The target is an EthD domain-containing protein from the Fusarium solani species complex.

Target sequence: MATRQRLLRISFYSKRNPKLTEAGFRKHWTEIHAPLANKWLAKHGIIRYNQLHTPLSMKELGIGANPAFQHLPWLEYDGVAEFWTTDIQNLNRAFQDPYCLENVYPDEHELFDFASNRWNVGWEEVFVKDGKPVNPQAHQDTPT

The starting binder is a 64-residue minibinder: NEELEFAYNILMKSIDLFFDFVEDKGGNFKEDDLGELEFHLRKIRRHSKYFLKELKKYLKEKEK

Modelled complex:
């Protein structure tokens, strides 16, 4: 019998620093911040790092495909930084790294409206992968 | 030195983005542009400090 440890997904929802244009924000987050951060995250056991970009044009795309979505509140954020890892302490160790404190965290403070940040943590269950259905398998529970 | 090269490349990319911003405005900054101008300058300053830190590390290693 094979067991698989669940992947945790940690999401940070942020609004753009209002001093930046939309274009300026998108370009810096992708072209400067992401390369600045990706090796540091991988060093600390982050298995995947994604940026979800959620401009109002994406809201319009969704409503255009299904007008019923206009009755659901849109999350008013400009993007979400998403991290996957097997142990939440990997992310904590990443945040304590002097590289982060000196280079990544200050960049985030300038890029985002920091007071707007919200977050959550969850585990990922995958039921379609690469366009194919997958069935659930037994998971190893984490002792407390 | 791979770490020194990375720090240099990040600095140069920050400078390139600053000049792209300047070029997009044609050198004619309005008051609404000052926030983004400050953002660029702060980023260049931070990455310059990072590059200097890595350069000092490299030079100390060469003394051996």
């Amino acid at each position: 019998m094979a067991t698989r440890q669940r992947l945790l997904r940690i999401s940070f929802y942020s609004k753009r620093n209002p001093k930046l244009t939309e274009a300026g924000f998108r370009k810096h987050w992708t072209e400067i911040h992401a390369p600045l951060a990706n090796k540091w995250l991988a060093k600390h056991g982050i298995i995947r790092y994604n940026q979800l970009h959620t401009p109002l044009s994406m809201k319009e795309l969704g409503i255009g495909a299904n007008p019923a979505f206009q009755h659901l509140p849109w999350l008013e954020y400009d993007g979400v930084a998403e991290f996957w890892t097997t142990d939440i302490q990997n992310l904590n160790r990443a945040f304590q790294d002097p590289y982060c404190l000196e280079n990544v965290y200050p960049d985030e403070h300038e890029l985002f409206d920091f007071a707007s940040n919200r977050w959550n943590v969850g585990w990922e269950e995958v039921f379609v992968k690469d366009g194919k259905p997958v069935n659930p398998q037994a998971h190893q529970d984490t002792p407390t | 030195n791979e770490e020194l090269e990375f720090a240099y490349n990040i600095l140069m990319k920050s400078i390139d983005l600053f000049f792209d911003f300047v070029e997009d405005k044609g050198g004619n900054f309005k008051e609404d542009d000052l926030g983004e101008l400050e953002f660029h300058l702060r980023k260049i300053r931070r990455h310059s400090k990072y590059f200097l830190k890595e350069l000092k590390k490299y030079l100390k290693e060469k003394e051996k």

The site on the target is mostly helical. One stretch presents Lys27, His28, Glu31, Ile32, Pro35 and Leu36, and another runs from Tyr99 to Leu111 and includes the acidic Glu102, Asp107 and Glu110. A loop bearing Leu20 and Thr21 lies alongside. The binder meets this surface with two helices.

All structures and outcomes here are computed, not measured in an assay. Each trial mutates the incumbent, the best design so far, and is compared with it.

## Trial 1: F6I/I10T

There is reason to expect that F6I/I10T weakens binding. In the binder's first helix, Phe6 rests on target Pro35, and Ile10 on target Pro35 and Leu36. The variant has no reliable bound structure. Smaller side chains may cover this nonpolar patch less well, but the two effects cannot be separated.

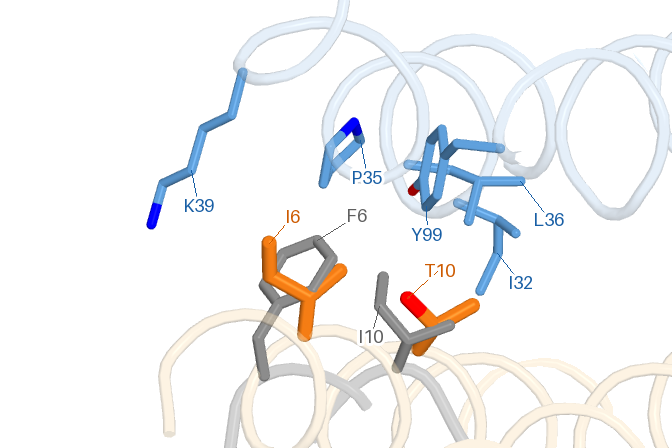
F6I/I10T near target Pro35 and Leu36, with old side chains in gray, new ones in orange and target residues in blue. Each close-up shows one of several predicted models, with close polar atoms joined by dashes; the text goes by what most predictions agree on, which may be fewer bonds.

## Trial 2: F6E/F39I

F6E/F39I likely gives a poorer binder than the incumbent. Phe39, in the binder's second helix, nestles among target Leu20, His28, Glu110 and Leu111. Isoleucine lacks its broad ring, while glutamate at binder position 6 would bring a charge toward target Pro35. Either could explain why the variant cannot be placed with confidence.

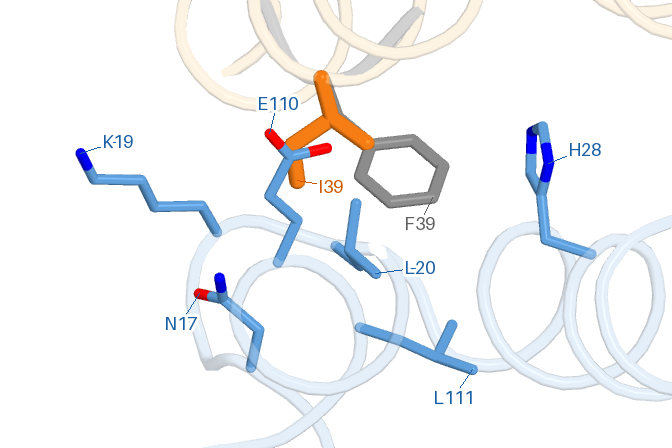
F39I, laid onto the earlier design's pose, near target Leu20, His28, Glu110 and Leu111.

## Trial 3: F39M

With F39M, predicted binding goes down. This mutation tests binder Phe39 alone, and no dependable complex emerges. Methionine is hydrophobic but slender and flexible, which suggests that the pocket between target Leu20 and His28 needs a particular shape as well as nonpolar surface.

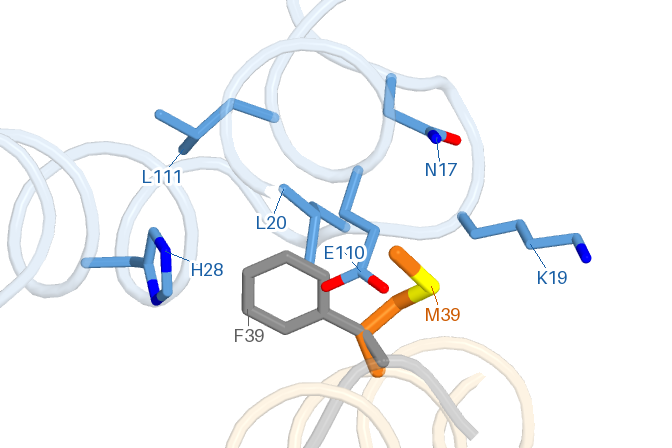
F39M near target Leu20, His28, Glu110 and Leu111.

## Trial 4: K13E/F39Y

For K13E/F39Y, the computed verdict is a loss. Lys13, in the binder's first helix, lies against target Glu31 and Ile32, so the mutation could bring two negative charges together. Tyrosine keeps the ring of binder Phe39 but adds a hydroxyl that the pocket may not accommodate. The binding mode becomes uncertain, and either change could be responsible.

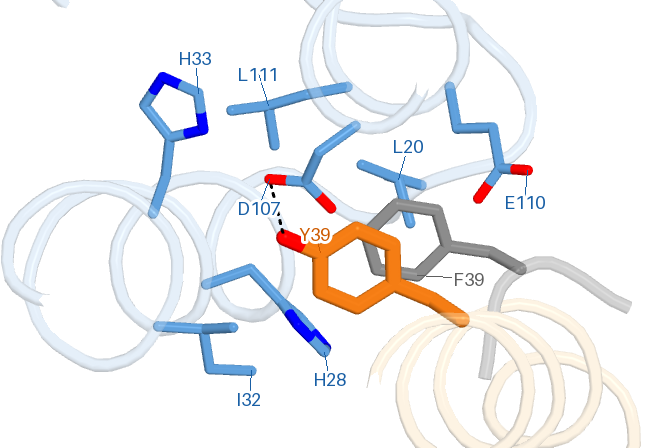
F39Y near target Leu20, His28, Asp107, Glu110 and Leu111.

## Trial 5: Y50M

Y50M is expected to strengthen binding. Tyr50, in the binder's second helix, contacts target Tyr99 and Asn103. Methionine keeps Asn103 and exchanges Tyr99 for target Leu36, while binder Lys43 gains contact with target Glu110. A flexible nonpolar chain plausibly reaches the leucine more easily than a rigid ring does. The variant becomes the incumbent.

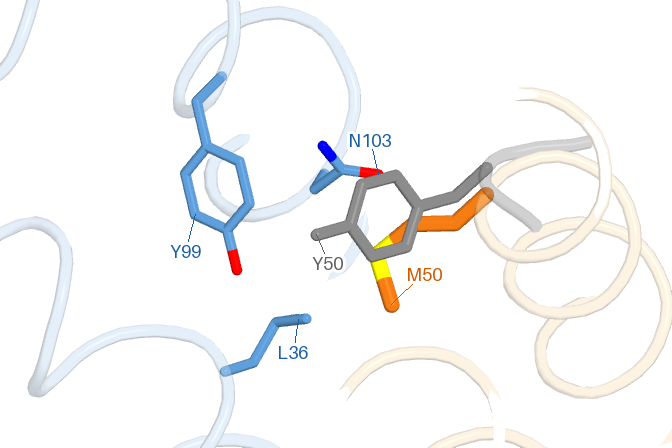
Y50M near target Leu36, Tyr99 and Asn103.

## Trial 6: L17N

L17N likely makes a better binder than the incumbent. Leu17, in the binder's first helix, leans on target Lys27 and Ile32. Asparagine keeps Lys27, gives up Ile32 and forms a hydrogen bond to target Glu31. An amide may suit these charged neighbours better than leucine does. The predicted gain comes even though target Asp107 loses its packing with binder Lys43 and its salt bridge with binder Arg46. L17N is carried forward.

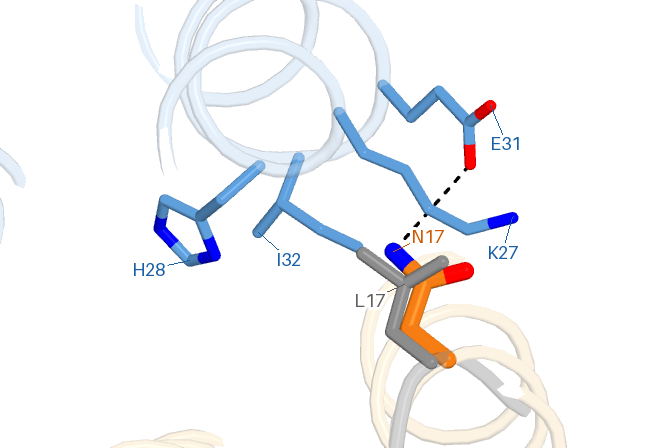
L17N near target Lys27, His28, Glu31 and Ile32.

## Trial 7: F39M

When F39M is made in the new incumbent, modelled binding falls sharply. Binder Phe39 still occupies the same pocket, and methionine again leaves the complex poorly defined. Y50M and L17N apparently do not relieve the dependence on this ring.

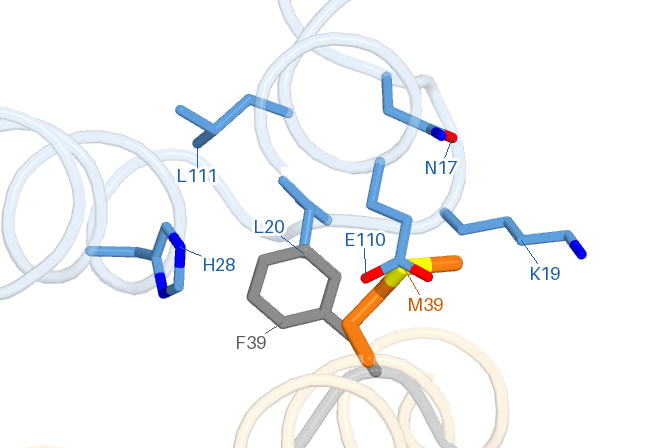
F39M near target Leu20, His28, Glu110 and Leu111.

## Trial 8: I10V/F39K/K53Q

I10V/F39K/K53Q registers as a large predicted loss. Valine shortens the binder side chain that touches target Leu36, lysine puts a charge in place of the Phe39 ring, and glutamine removes the charge with which binder Lys53 pairs with target Glu102. No convincing arrangement is found. The earlier results make F39K a suspect, but it is not isolated here.

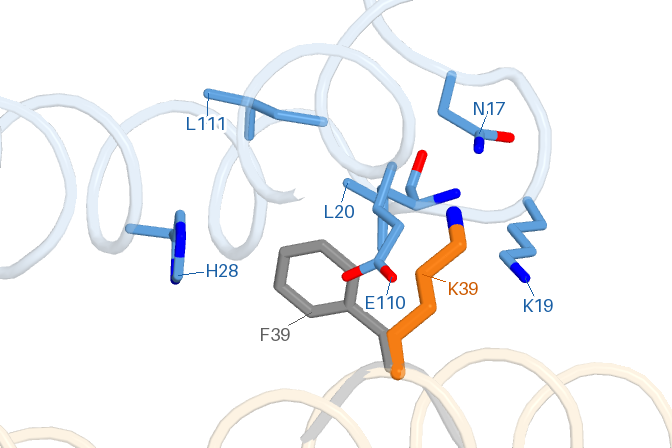
F39K, laid onto the earlier design's pose, near target Leu20, His28, Glu110 and Leu111.

## Trial 9: K43Y

There is reason to expect much weaker binding with K43Y. Lys43, in the binder's second helix, lies against target His28 and forms salt bridges with target Asp107 and Glu110. Tyrosine cannot make those bridges, and its bulky ring may crowd the space. Without a trustworthy structure for the variant, the effects of charge and size cannot be told apart.

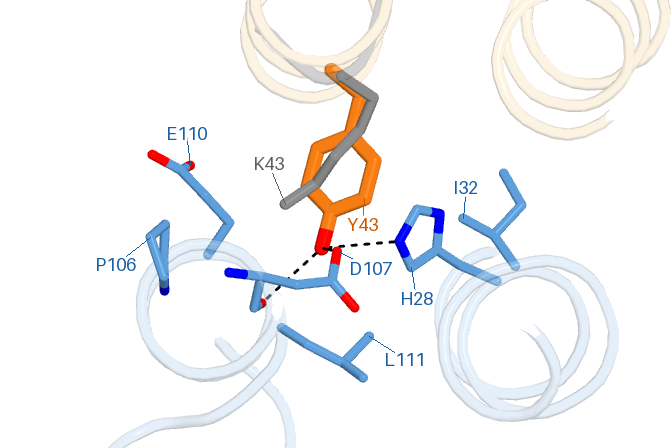
K43Y near target His28, Asp107 and Glu110.

## Trial 10: F39I/R46K/H47T

F39I/R46K/H47T is likely a far poorer binder than the incumbent. Binder Arg46 contacts target Pro106 and pairs with target Glu110, and binder His47 touches target Leu36. Lysine keeps the charge with less reach, threonine is smaller than histidine, and the Phe39 ring is again missing. The model settles on no clear complex, and each mutation's share is unknown.

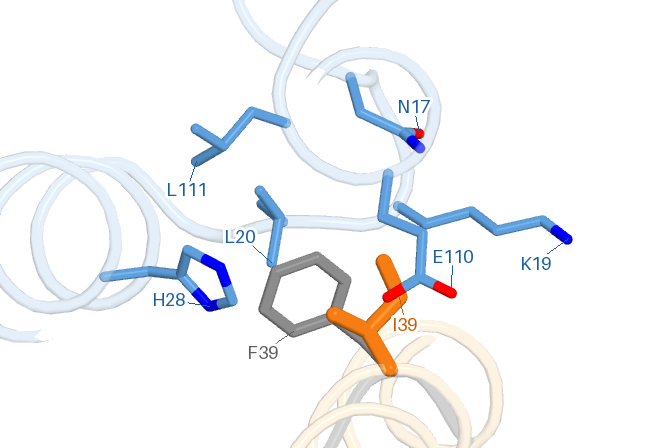
F39I near target Leu20, His28, Glu110 and Leu111.

## Trial 11: E36N

With E36N, computed binding drops steeply. Glu36, in the binder's second helix, rests on target Leu20 and hydrogen-bonds to both the backbone and the side chain of target Thr21. Asparagine is polar but shorter and uncharged, so it probably cannot reproduce this hold on the loop. The variant has no well-defined placement.

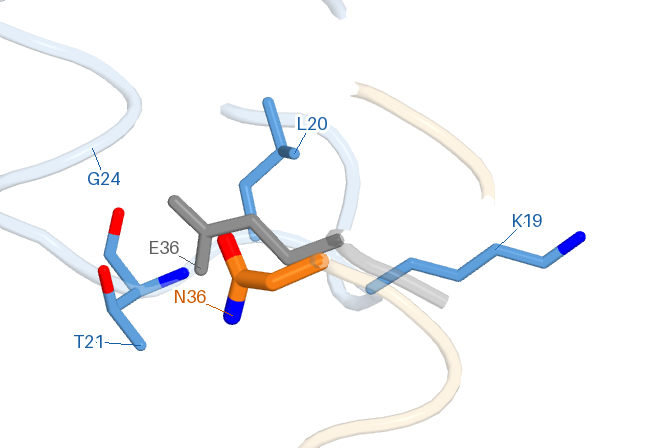
E36N near target Lys19, Leu20, Thr21 and Gly24.

## Trial 12: E36P

For E36P, the predicted verdict is a heavy loss. Proline's side chain offers no hydrogen bonds to target Thr21, and it may also distort the binder's helix. The bound structure is again uncertain.

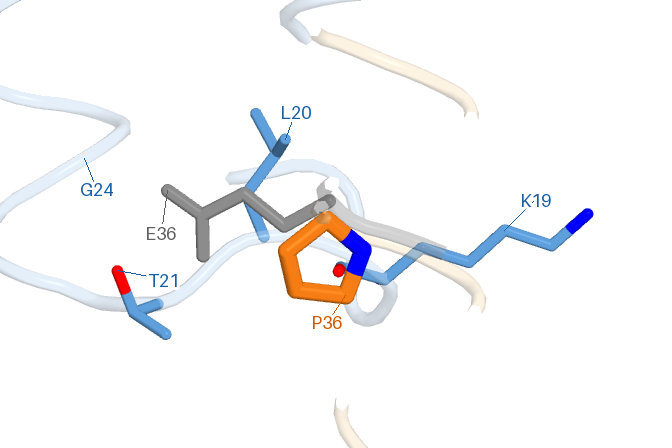
E36P near target Lys19, Leu20, Thr21 and Gly24.

## Trial 13: E36A

E36A is expected to weaken binding greatly. Alanine suits a helix, yet it too yields no reliable complex. Helix distortion is therefore unlikely to be the common cause at binder position 36. All three replacements lack the long carboxylate side chain that reaches target Thr21.

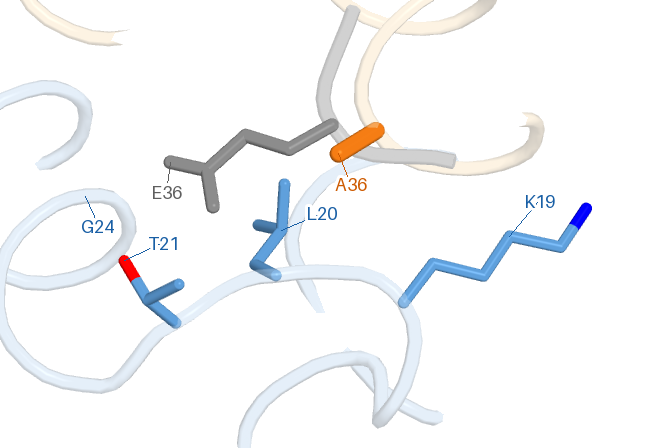
E36A near target Lys19, Leu20, Thr21 and Gly24.

## Trial 14: F29V/H40Y

F29V/H40Y likely improves on the incumbent. Binder position 29 lies in a loop and makes no lasting target contact with either side chain. In the binder's second helix, His40 also lacks a stable contact, and tyrosine only grazes target Gly24. The contacts do not explain the result, and both mutations are carried forward.

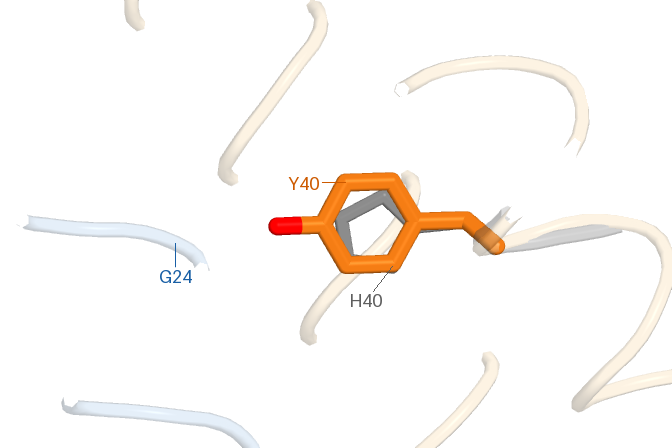
H40Y near target Gly24.

## Trial 15: F6H

With F6H, predicted binding declines. Binder Phe6 now covers target Pro35 and Leu36. Histidine stays against Pro35 and hydrogen-bonds to its backbone, but loses Leu36, and binder Ile10 loses target Ile32. Binder Lys43 and Arg46 gain contacts with target Asp107 and Asn103, respectively. The new interactions seem not to repay the lost nonpolar packing.

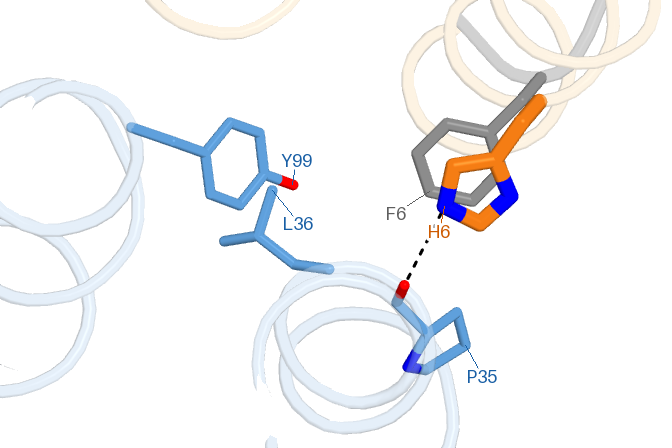
F6H near target Pro35, Leu36 and Tyr99.

## Trial 16: F6H/K43A/H47F

For F6H/K43A/H47F, the computed verdict is a gain. Binder His6 keeps only the hydrogen bond to the backbone of target Pro35, and binder Ile10 again loses target Ile32. Binder Phe47, however, sits firmly on target Ile32 and Leu36, which His47 only brushed in the incumbent.

Binder Ala43 scarcely reaches target His28 and gives up both of lysine's salt bridges. The binder's arginines take over these partners: Arg42 pairs with target Glu110, and Arg46 switches from Glu110 to target Asp107.

Since F6H alone fares worse, the benefit appears to come from K43A, H47F or their combination, perhaps through better cover of the nonpolar patch. The tolerance of alanine here also hints that bulk contributed to the K43Y result. All three mutations are kept.

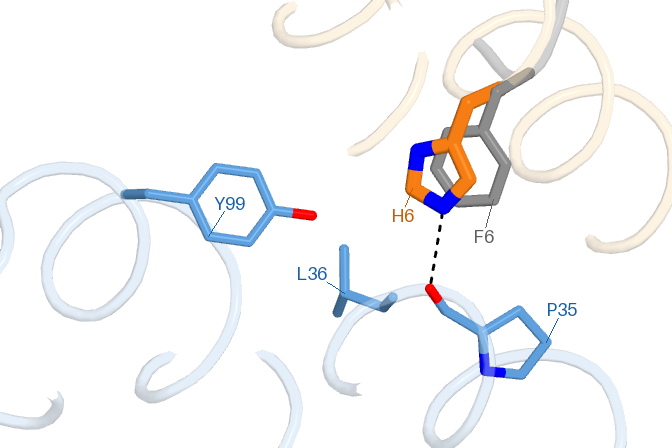
F6H near target Pro35, Leu36 and Tyr99.

## The final design

The best design carries F6H/L17N/F29V/H40Y/K43A/H47F/Y50M. It has a confidently modelled interface and is predicted to bind far better than the starting binder.

Final sequence: NEELEHAYNILMKSIDNFFDFVEDKGGNVKEDDLGELEFYLRAIRRFSKMFLKELKKYLKEKEK

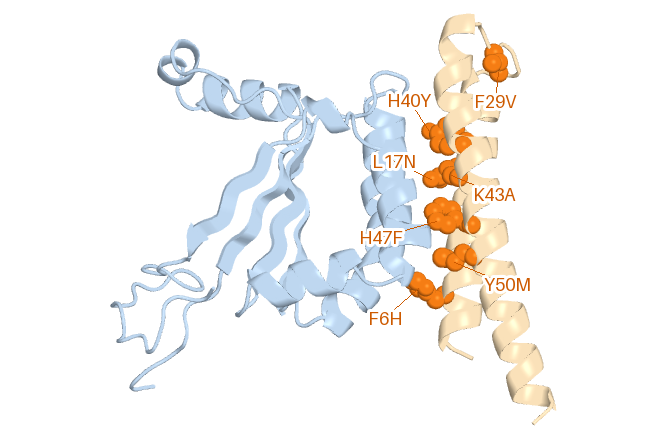
The final complex, with the target in pale blue, the binder in pale orange and the side chains that differ from the start as orange spheres.

## What the target wants

The predictions favor two anchors on the binder: Phe39 in the pocket formed by target Leu20, His28, Glu110 and Leu111, and Glu36 hydrogen-bonded to target Thr21. Every variant that replaces either fares worse.

They also favor nonpolar cover of target Ile32 and Leu36, supplied between them by binder Ile10, Phe47 and Met50. Binder position 17, beside target Lys27, does better with asparagine than with leucine, although its hydrogen bond to target Glu31 is absent from the final model.

Complementary charges complete the modelled interface, though none of these pairs is tested alone. Binder Lys13, Arg42, Arg46 and Lys53 meet target Glu31, Glu110, Asp107 and Glu102, respectively, and binder Asp20 meets target Lys27.

The predictions argue against changing either anchor, against tyrosine at binder position 43, and against replacing binder Phe6 without compensating changes elsewhere.